# A nanobody against brain fatty acid-binding protein, substitution by substitution

The target, brain fatty acid-binding protein: MVEAFCATWKLTESQNFDEYMKALGVGFATRQVGNVTKPTVIISQEGDRVVIRTQSTFKNTEISFHLGEEFDETTADDRNCKSVVSLDGDKLVHVQKWDGKETNFVREIKDGKMIMTLTFGDVVAVRHYEKA

The starting nanobody: QVQLVESGGGLVQAGGSLRLSCAASGFLFSNSVMGWYRQAPGKQRELVAAIFSDGSTYYADFVEGRFTISRGNAKNTVYLQMNSLSVEDTAVYYCATILFGSTPPFFDYWGQGTQVTVSS

Predicted starting complex, target first:
């Protein structure tokens, strides 16, 4: 159920995120700023739409979508993607596609914490969030 | 064409101060994220401080309150005021900007660097 993800989440731990950004082609200066940014992620429902807002000193983004329906997404790193967010069991799966490439984020709730696994090719990063 | 030119480096005794300047051209400065980075001999380049378009700032832990980043949008210049310098601050200091909307998604643009040498 998407309701389990609906909360205000604050980044508390991050593993291998620099390598994930490097694989995406993000430059060194930008990665250093990204590595020290601790965003707040707000997930909510507005009717039958899900809204994910990411707030940080680096960049603020917002996406609004229906589960399982493709939408246009401009990412914080300025990729213009065709994206789908869907439920796969108890996991919220976000796939981004651009220029023949694909990355995904799998969000899951464990012990009241949100664990986000980011995958691009063979590079895997894990970011941990706690309710604010 | 994006250009970044650092100045203000030099030799200073421990406990002293320097003010670095980075003159910028070729992009919309007021909407940019600007950063100061440093590289000591044999070490990796590291982030010292950043200033965001909304005026908020970040400082690395090793700064320990000694440095202040600021920007003068009217002069397209970012500054780093460095106080209470120690020998460990000896490095080449680089200014960088992060620009959005390019392929690959983020480009870094760097200046040539300015040498800061702190003597005991």
């Amino acid at each position: 159920m998407v309701e389990a993800f609906c909360a205000t989440w604050k980044l508390t731990e991050s593993q291998n995120f620099d390598e994930y950004m490097k694989a995406l082609g993000v430059g060194f200066a930008t990665r250093q700023v990204g590595n020290v940014t601790k965003p707040t992620v707000i997930i909510s429902q507005e009717g039958d739409r899900v809204v994910i807002r990411t707030q940080s000193t680096f960049k603020n983004t917002e996406i609004s979508f229906h589960l399982g329906e493709e939408f246009d997404e401009t990412t914080a790193d300025d990729r213009n993607c065709k994206s789908v967010v869907s439920l796969d069991g108890d996991k919220l799966v976000h796939v981004q596609k651009w220029d023949g490439k694909e990355t995904n984020f799998v969000r899951e709730i464990k012990d009241g914490k949100m664990i986000m696994t980011l995958t691009f090719g063979d590079v895997v990063a894990v970011r941990h969030y706690e309710k604010a | 064409q994006v250009q970044l030119v650092e100045s203000g480096g030099g030799l200073v005794q421990a406990g002293g101060s320097l003010r670095l300047s980075c003159a910028a051209s070729g992009f919309l400065f007021s909407n940019s994220v600007m950063g100061w980075y440093r590289q000591a001999p044999g070490k990796q380049r590291e982030l010292v401080a950043a200033i965001f378009s909304d005026g908020s700032t970040y400082y690395a832990d090793f700064v320990e309150g000694r440095f202040t980043i600021s920007r003068g949008n009217a002069k397209n210049t970012v500054y780093l005021q460095m106080n209470s310098l120690s020998v460990e601050d000896t490095a080449v200091y680089y200014c960088a900007t992060i620009l959005f909307g390019s392929t690959p998604p983020f480009f870094d643009y760097w200046g040539q660097g300015t040498q800061v040498t702190v003597s005991s």

The site combines a helical stretch of the target, including F28, A29, T30, Q32, V33 and V36, with neighbouring segments at G25 to G27, T57 to K59 and A76 to R79. Binder framework residues Y37, R45, L47 and W110 lie against the helix. In CDR2, binder F52 meets target V33, T57 and F58, while binder Y58 meets target V36. CDR3 reaches both the helix and the target's acidic D77 and D78.

Residues are numbered sequentially along each chain, without an antibody scheme, and every substitution is in the binder. All structures and effects on binding described here are computed predictions, not laboratory measurements.

## CDR3 and CDR1 beside the target's loops

Round 1 makes P105G, and predicted binding improves. The proline has no steady contact with the target, whereas the glycine grazes target D77, and binder I98 gains contact with target F58. Since glycine has no side chain to contribute, the likely benefit is a freer backbone that lets CDR3 settle differently. P105G is carried forward.

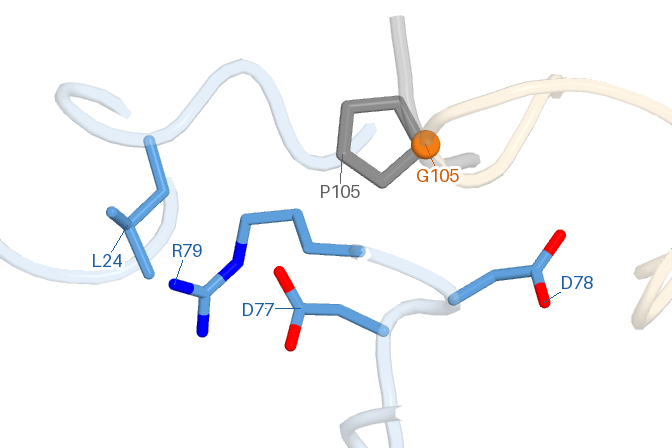
P105G near target L24, D77, D78 and R79, with the old side chain in gray, the new in orange and target residues in blue. Here and below, any dashes link polar atoms that lie close in one sampled model; the text counts only contacts that most of the models share.

Round 2 tries F106A, and the computed call is little difference. The phenylalanine lies against target V26, T30 and D77, while alanine keeps only T30. The ring's extra contacts therefore seem to add little on balance. The best design so far retains F106.

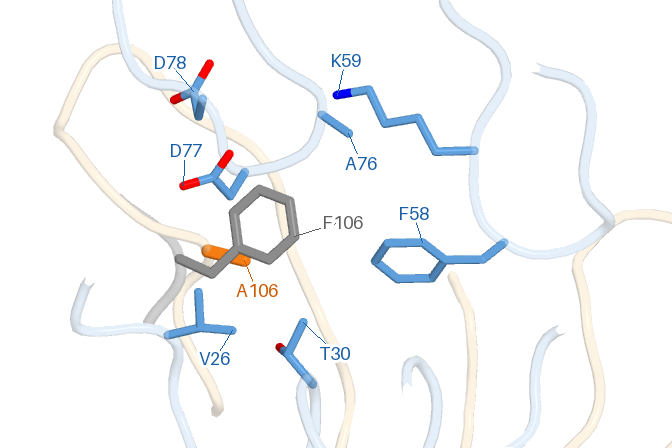
F106A with target V26, T30, F58, K59 and A76 to D78.

With V33I+T103G in round 3, the modelled complex strengthens. Binder V33, in CDR1, has no lasting contact, but the longer isoleucine reaches target F58, which binder I98 now releases. In CDR3, T103 brushes target D78, and its glycine replacement brushes both D77 and D78. Better hydrophobic packing and a more flexible loop are both plausible causes, and this pairing cannot separate them. Both substitutions are kept.

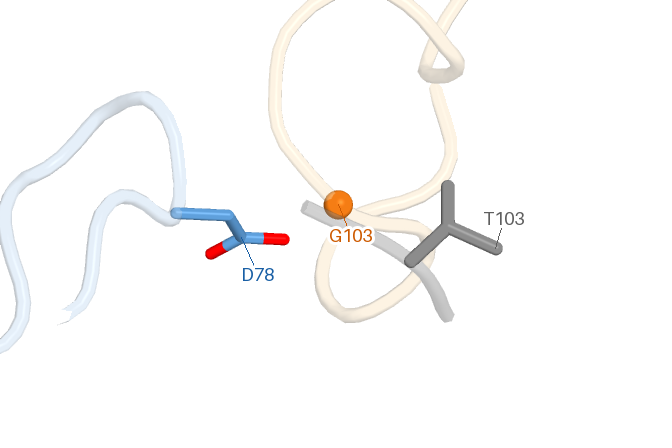
T103G beside target D78.

## Around the target's helix and F58

Round 4 brings I33W+Y58W, and predicted affinity falls sharply. In the best design so far, binder I33 rests on target F58, and binder Y58 on target V36. With the tryptophans, the nanobody cannot be placed with confidence, so there are no new contacts to interpret. The large indole rings may crowd the interface, but either or both could be responsible. The pair is dropped.

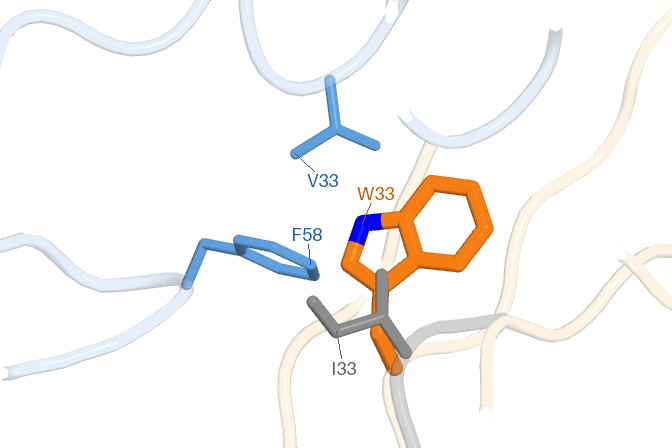
I33W with target V33 and F58.

As for D108Y in round 5, predicted binding suffers greatly. This CDR3 aspartate lies against target G27 and A29, hydrogen-bonds to the backbone of target F28, A29 and T30, and also bonds to the T30 side chain. A carboxylate suits the exposed backbone NH groups at the start of a helix. Bulky, neutral tyrosine probably cannot reproduce that arrangement, although the variant yields no reliable binding geometry to check. D108 stays.

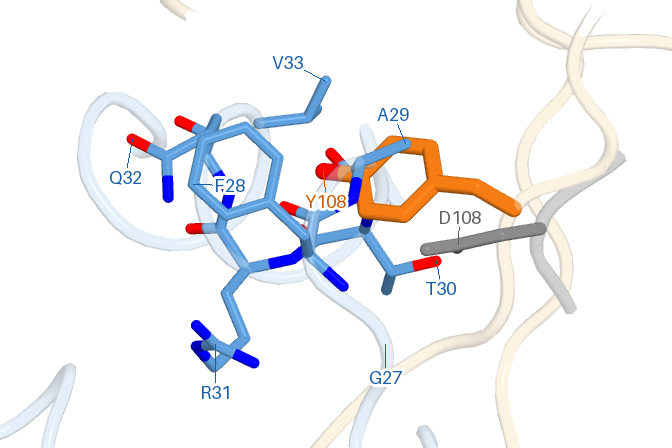
D108Y, with the variant laid onto the earlier design's pose, beside target G27 to V33.

Round 6 tests Y58M, and the predicted verdict is far worse. The CDR2 tyrosine sits against target V36, whereas with methionine the whole placement of the binder becomes uncertain. Methionine is hydrophobic too, which suggests that the tyrosine's particular size and shape matter. Round 4 fits this reading, though its tryptophan comes with another substitution. Y58 is retained.

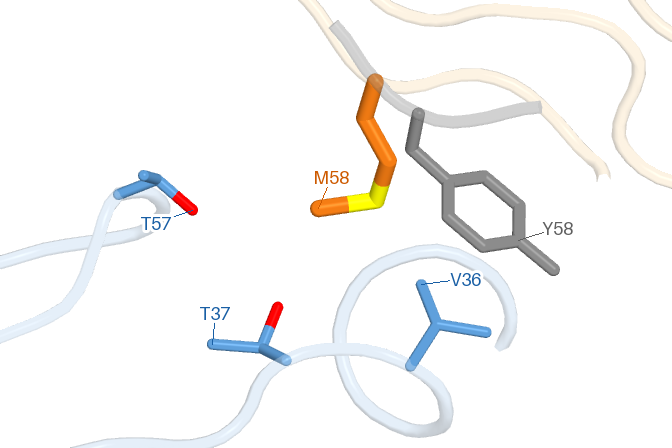
Y58M near target V36, T37 and T57.

## CDR3 at target D77 and D78

After P104K in round 7, the modelled complex is about as strong as before. Proline lies against target D78 and R79. Lysine instead forms a hydrogen bond between its backbone and that of target D78. Binder G105 gains a similar bond and binder F106 also meets D78, while binder F100 loses target F58. These gains and losses may cancel, and a positive charge beside an acidic patch brings no evident reward. P104 stays.

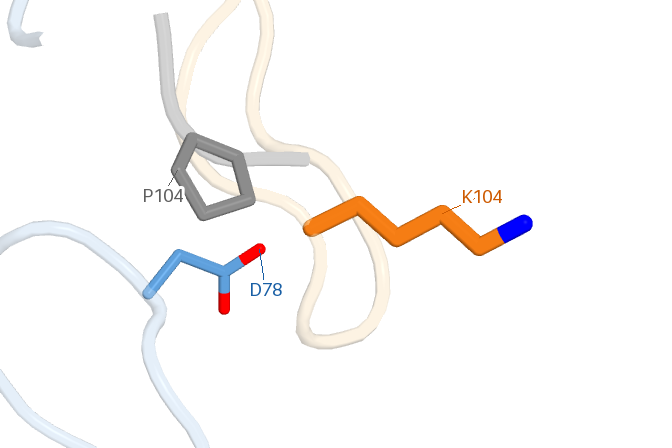
P104K beside target D78, with the old binder laid onto the new pose.

Round 8 returns to F106A, now in the design carrying I33 and G103, and expected affinity is essentially maintained. Here neither phenylalanine nor alanine holds a steady contact with the target, so there appears to be little to lose. The best design so far is unchanged.

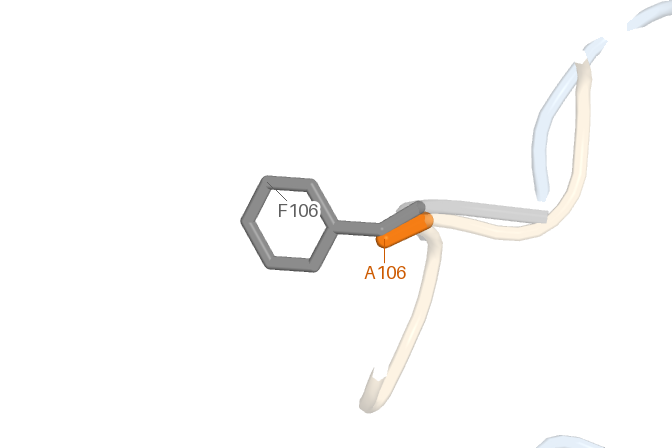
F106A, with no target residue close enough to be drawn.

In round 9, with G101D+G105R, predicted binding suffers. Binder G101 uses its backbone to hydrogen-bond with target D78, while the aspartate only skims that residue. At position 105, glycine's faint contact with target G25 gives way to arginine's faint contacts with target D77 and D78. The lost bond, repulsion between aspartates or reduced loop flexibility could each contribute. Neither substitution is kept.

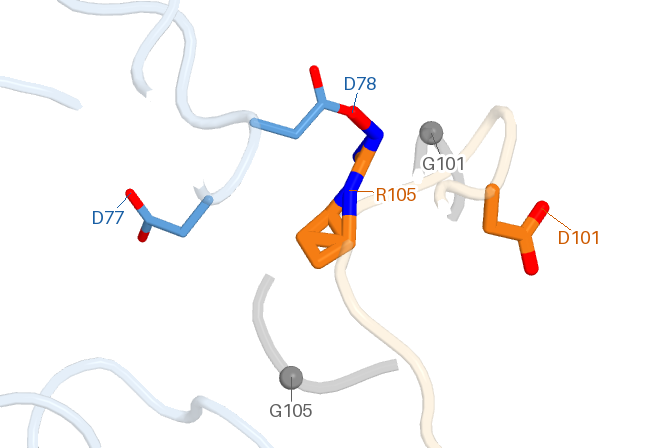
G101D+G105R near target D77 and D78, with the old binder laid onto the new pose.

## CDR2 and CDR3, from target V33 to R79

Round 10 is F52Y, and the computed call is much worse. In the best design so far, this CDR2 phenylalanine contacts target V33 and T57. Tyrosine keeps both and adds target F58, so the contacts do not explain the decline. One possibility is that its hydroxyl enters a largely nonpolar space without a hydrogen-bond partner. F52 remains.

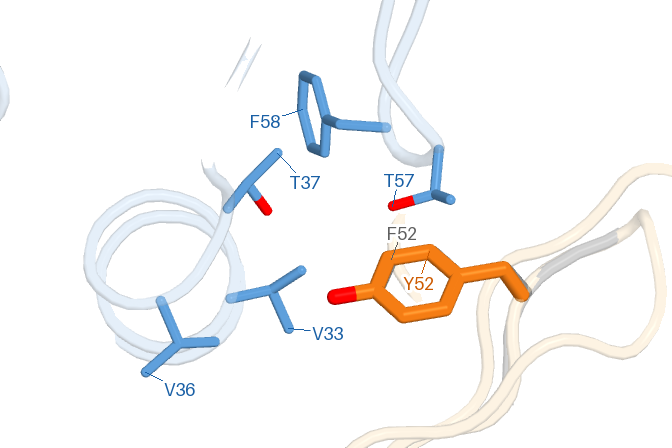
F52Y among target V33, V36, T37, T57 and F58.

Owing to G101R+G103Y in round 11, the modelled complex weakens. Arginine loses the backbone hydrogen bond from binder G101 to target D78 and merely grazes that residue. Where G103 brushes target D77 and D78, tyrosine lies against target R79 and hydrogen-bonds to target D99. Binder F100 also loses target F58. Oppositely charged replacements for G101 both lose the same bond, hinting that backbone geometry matters more than charge, though neither is tested alone. The pair is set aside.

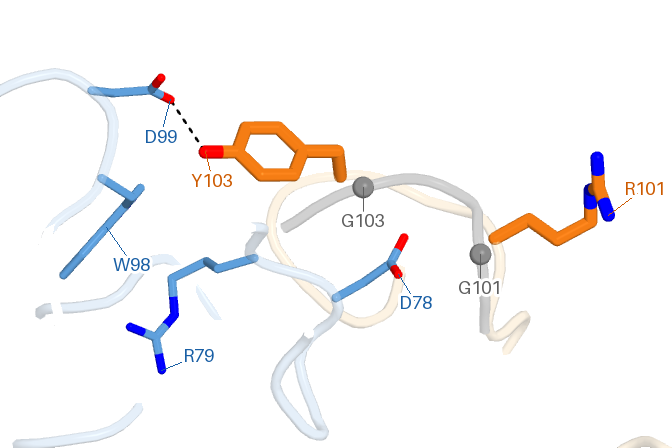
G101R+G103Y with target D78, R79, W98 and D99.

Round 12 introduces I98L, and predicted affinity worsens. Both isomers at this CDR3 position contact target A29, T30 and V33, but with leucine, nearby binder F100 loses target K59. Isoleucine branches closer to the backbone and may support the loop in a more suitable shape. I98 is retained.

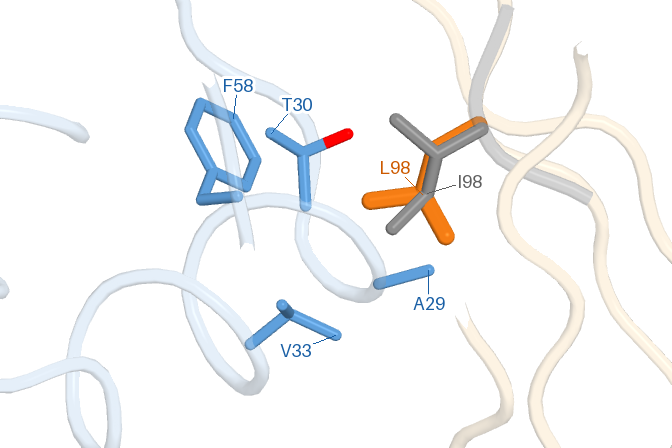
I98L against target A29, T30, V33 and F58.

## CDR3 between target G27 and D78

With F107K in round 13, predicted binding improves. Phenylalanine lies against target D77 and D78, whereas lysine has no persistent contact. Elsewhere, the backbones of binder G105 and target G27 form a hydrogen bond, and binder F106 gains target D78. Removing the ring plausibly lets its neighbours fit better, and there is no sign of a salt bridge from the lysine. F107K is carried forward.

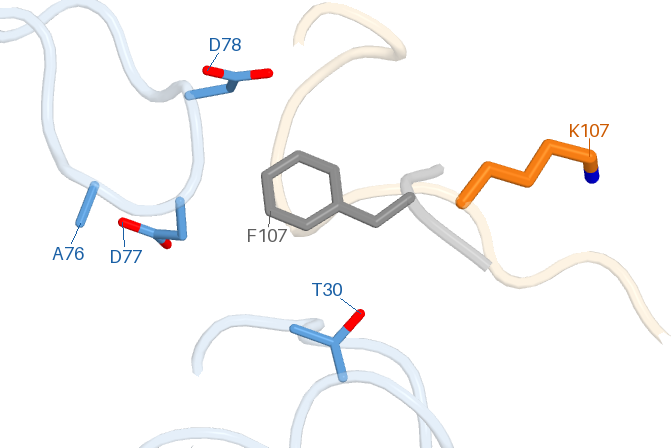
F107K near target T30, A76, D77 and D78.

Round 14 combines F100A+G105H, and the predicted verdict is worse. Alanine gives up the phenylalanine's packing against target F58 and K59. Histidine exchanges glycine's backbone hydrogen bonds with target G27 and D77 for a bond to the backbone of target L24 and contact with L24 and G25. Binder G101 also loses its bond to target D78. Lost packing, a rearranged loop or both could account for the result, and neither substitution is kept.

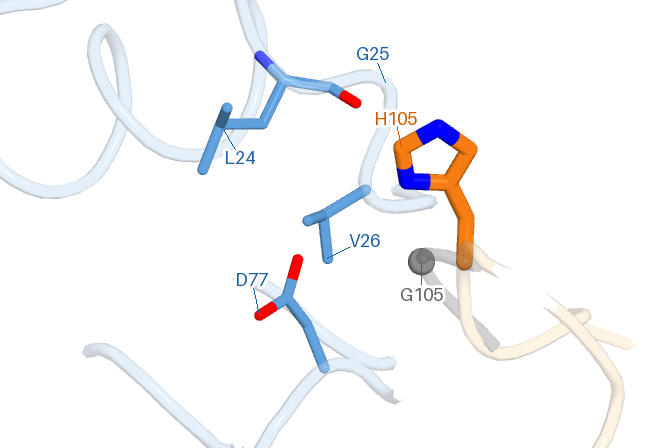
G105H with target L24, G25, V26 and D77.

Following K107P in round 15, the modelled complex strengthens. Neither residue steadily touches the target. Binder P104 gains contact with target D78, while binder I98 and D108 stop packing against target A29, changes that do not clearly explain the gain. Proline may restrict the loop to a useful shape. Since both lysine and proline outrank phenylalanine here, position 107 probably acts through loop conformation. K107P is kept.

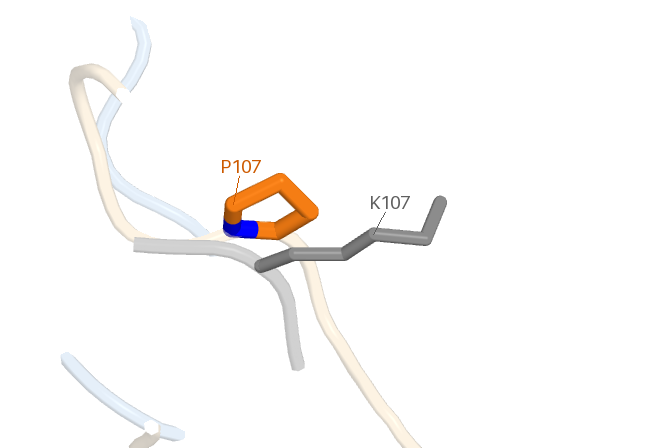
K107P, with no target residue near enough to be drawn.

## The whole interface

The best design overall carries V33I+T103G+P105G+F107P relative to the start, and it is predicted to bind far better, with a confidently modelled interface.

Its sequence: QVQLVESGGGLVQAGGSLRLSCAASGFLFSNSIMGWYRQAPGKQRELVAAIFSDGSTYYADFVEGRFTISRGNAKNTVYLQMNSLSVEDTAVYYCATILFGSGPGFPDYWGQGTQVTVSS

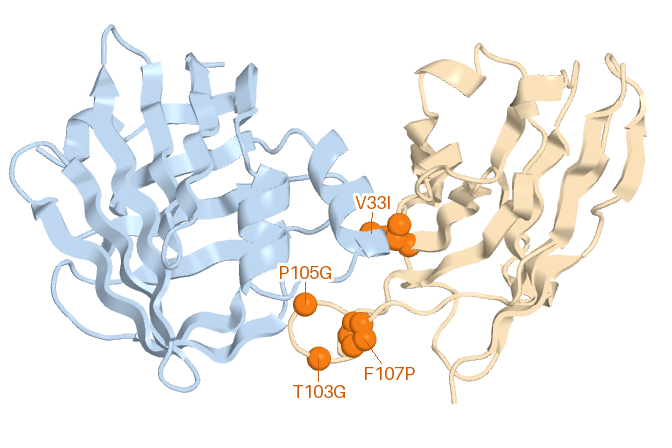
The whole final complex, with the target in pale blue, the binder in pale orange and side chains that differ from the start as orange spheres.

Along the target's helix, the predictions favor a short carboxylate at binder 108 to hydrogen-bond with the backbone, and closely fitted hydrophobic or aromatic side chains nearby: phenylalanine at 52, tyrosine at 58 and isoleucine at 98. Binder Y37, Q44, R45, L47 and W110 also meet the helix, though their importance is untested. Binder I33 and F100 help cover target F58, with support only from paired substitutions.

In CDR3, the predictions favor glycine at 105, whose backbone bonds with target G27 and D77, and proline at 107. Glycines at 101 and 103 also appear suitable, again on paired evidence. Binder 104 tolerates lysine and 106 tolerates alanine in earlier designs, although F106 makes broad contact in the final one.

The substitutions to avoid most are D108Y, Y58M, F52Y and the I33W+Y58W pair, followed by I98L and the pairs that put larger side chains in place of CDR3 glycines. Overall, the predictions favor a precise side-chain fit on the target's helix, and a CDR3 shaped to bring its own backbone against the neighbouring loops.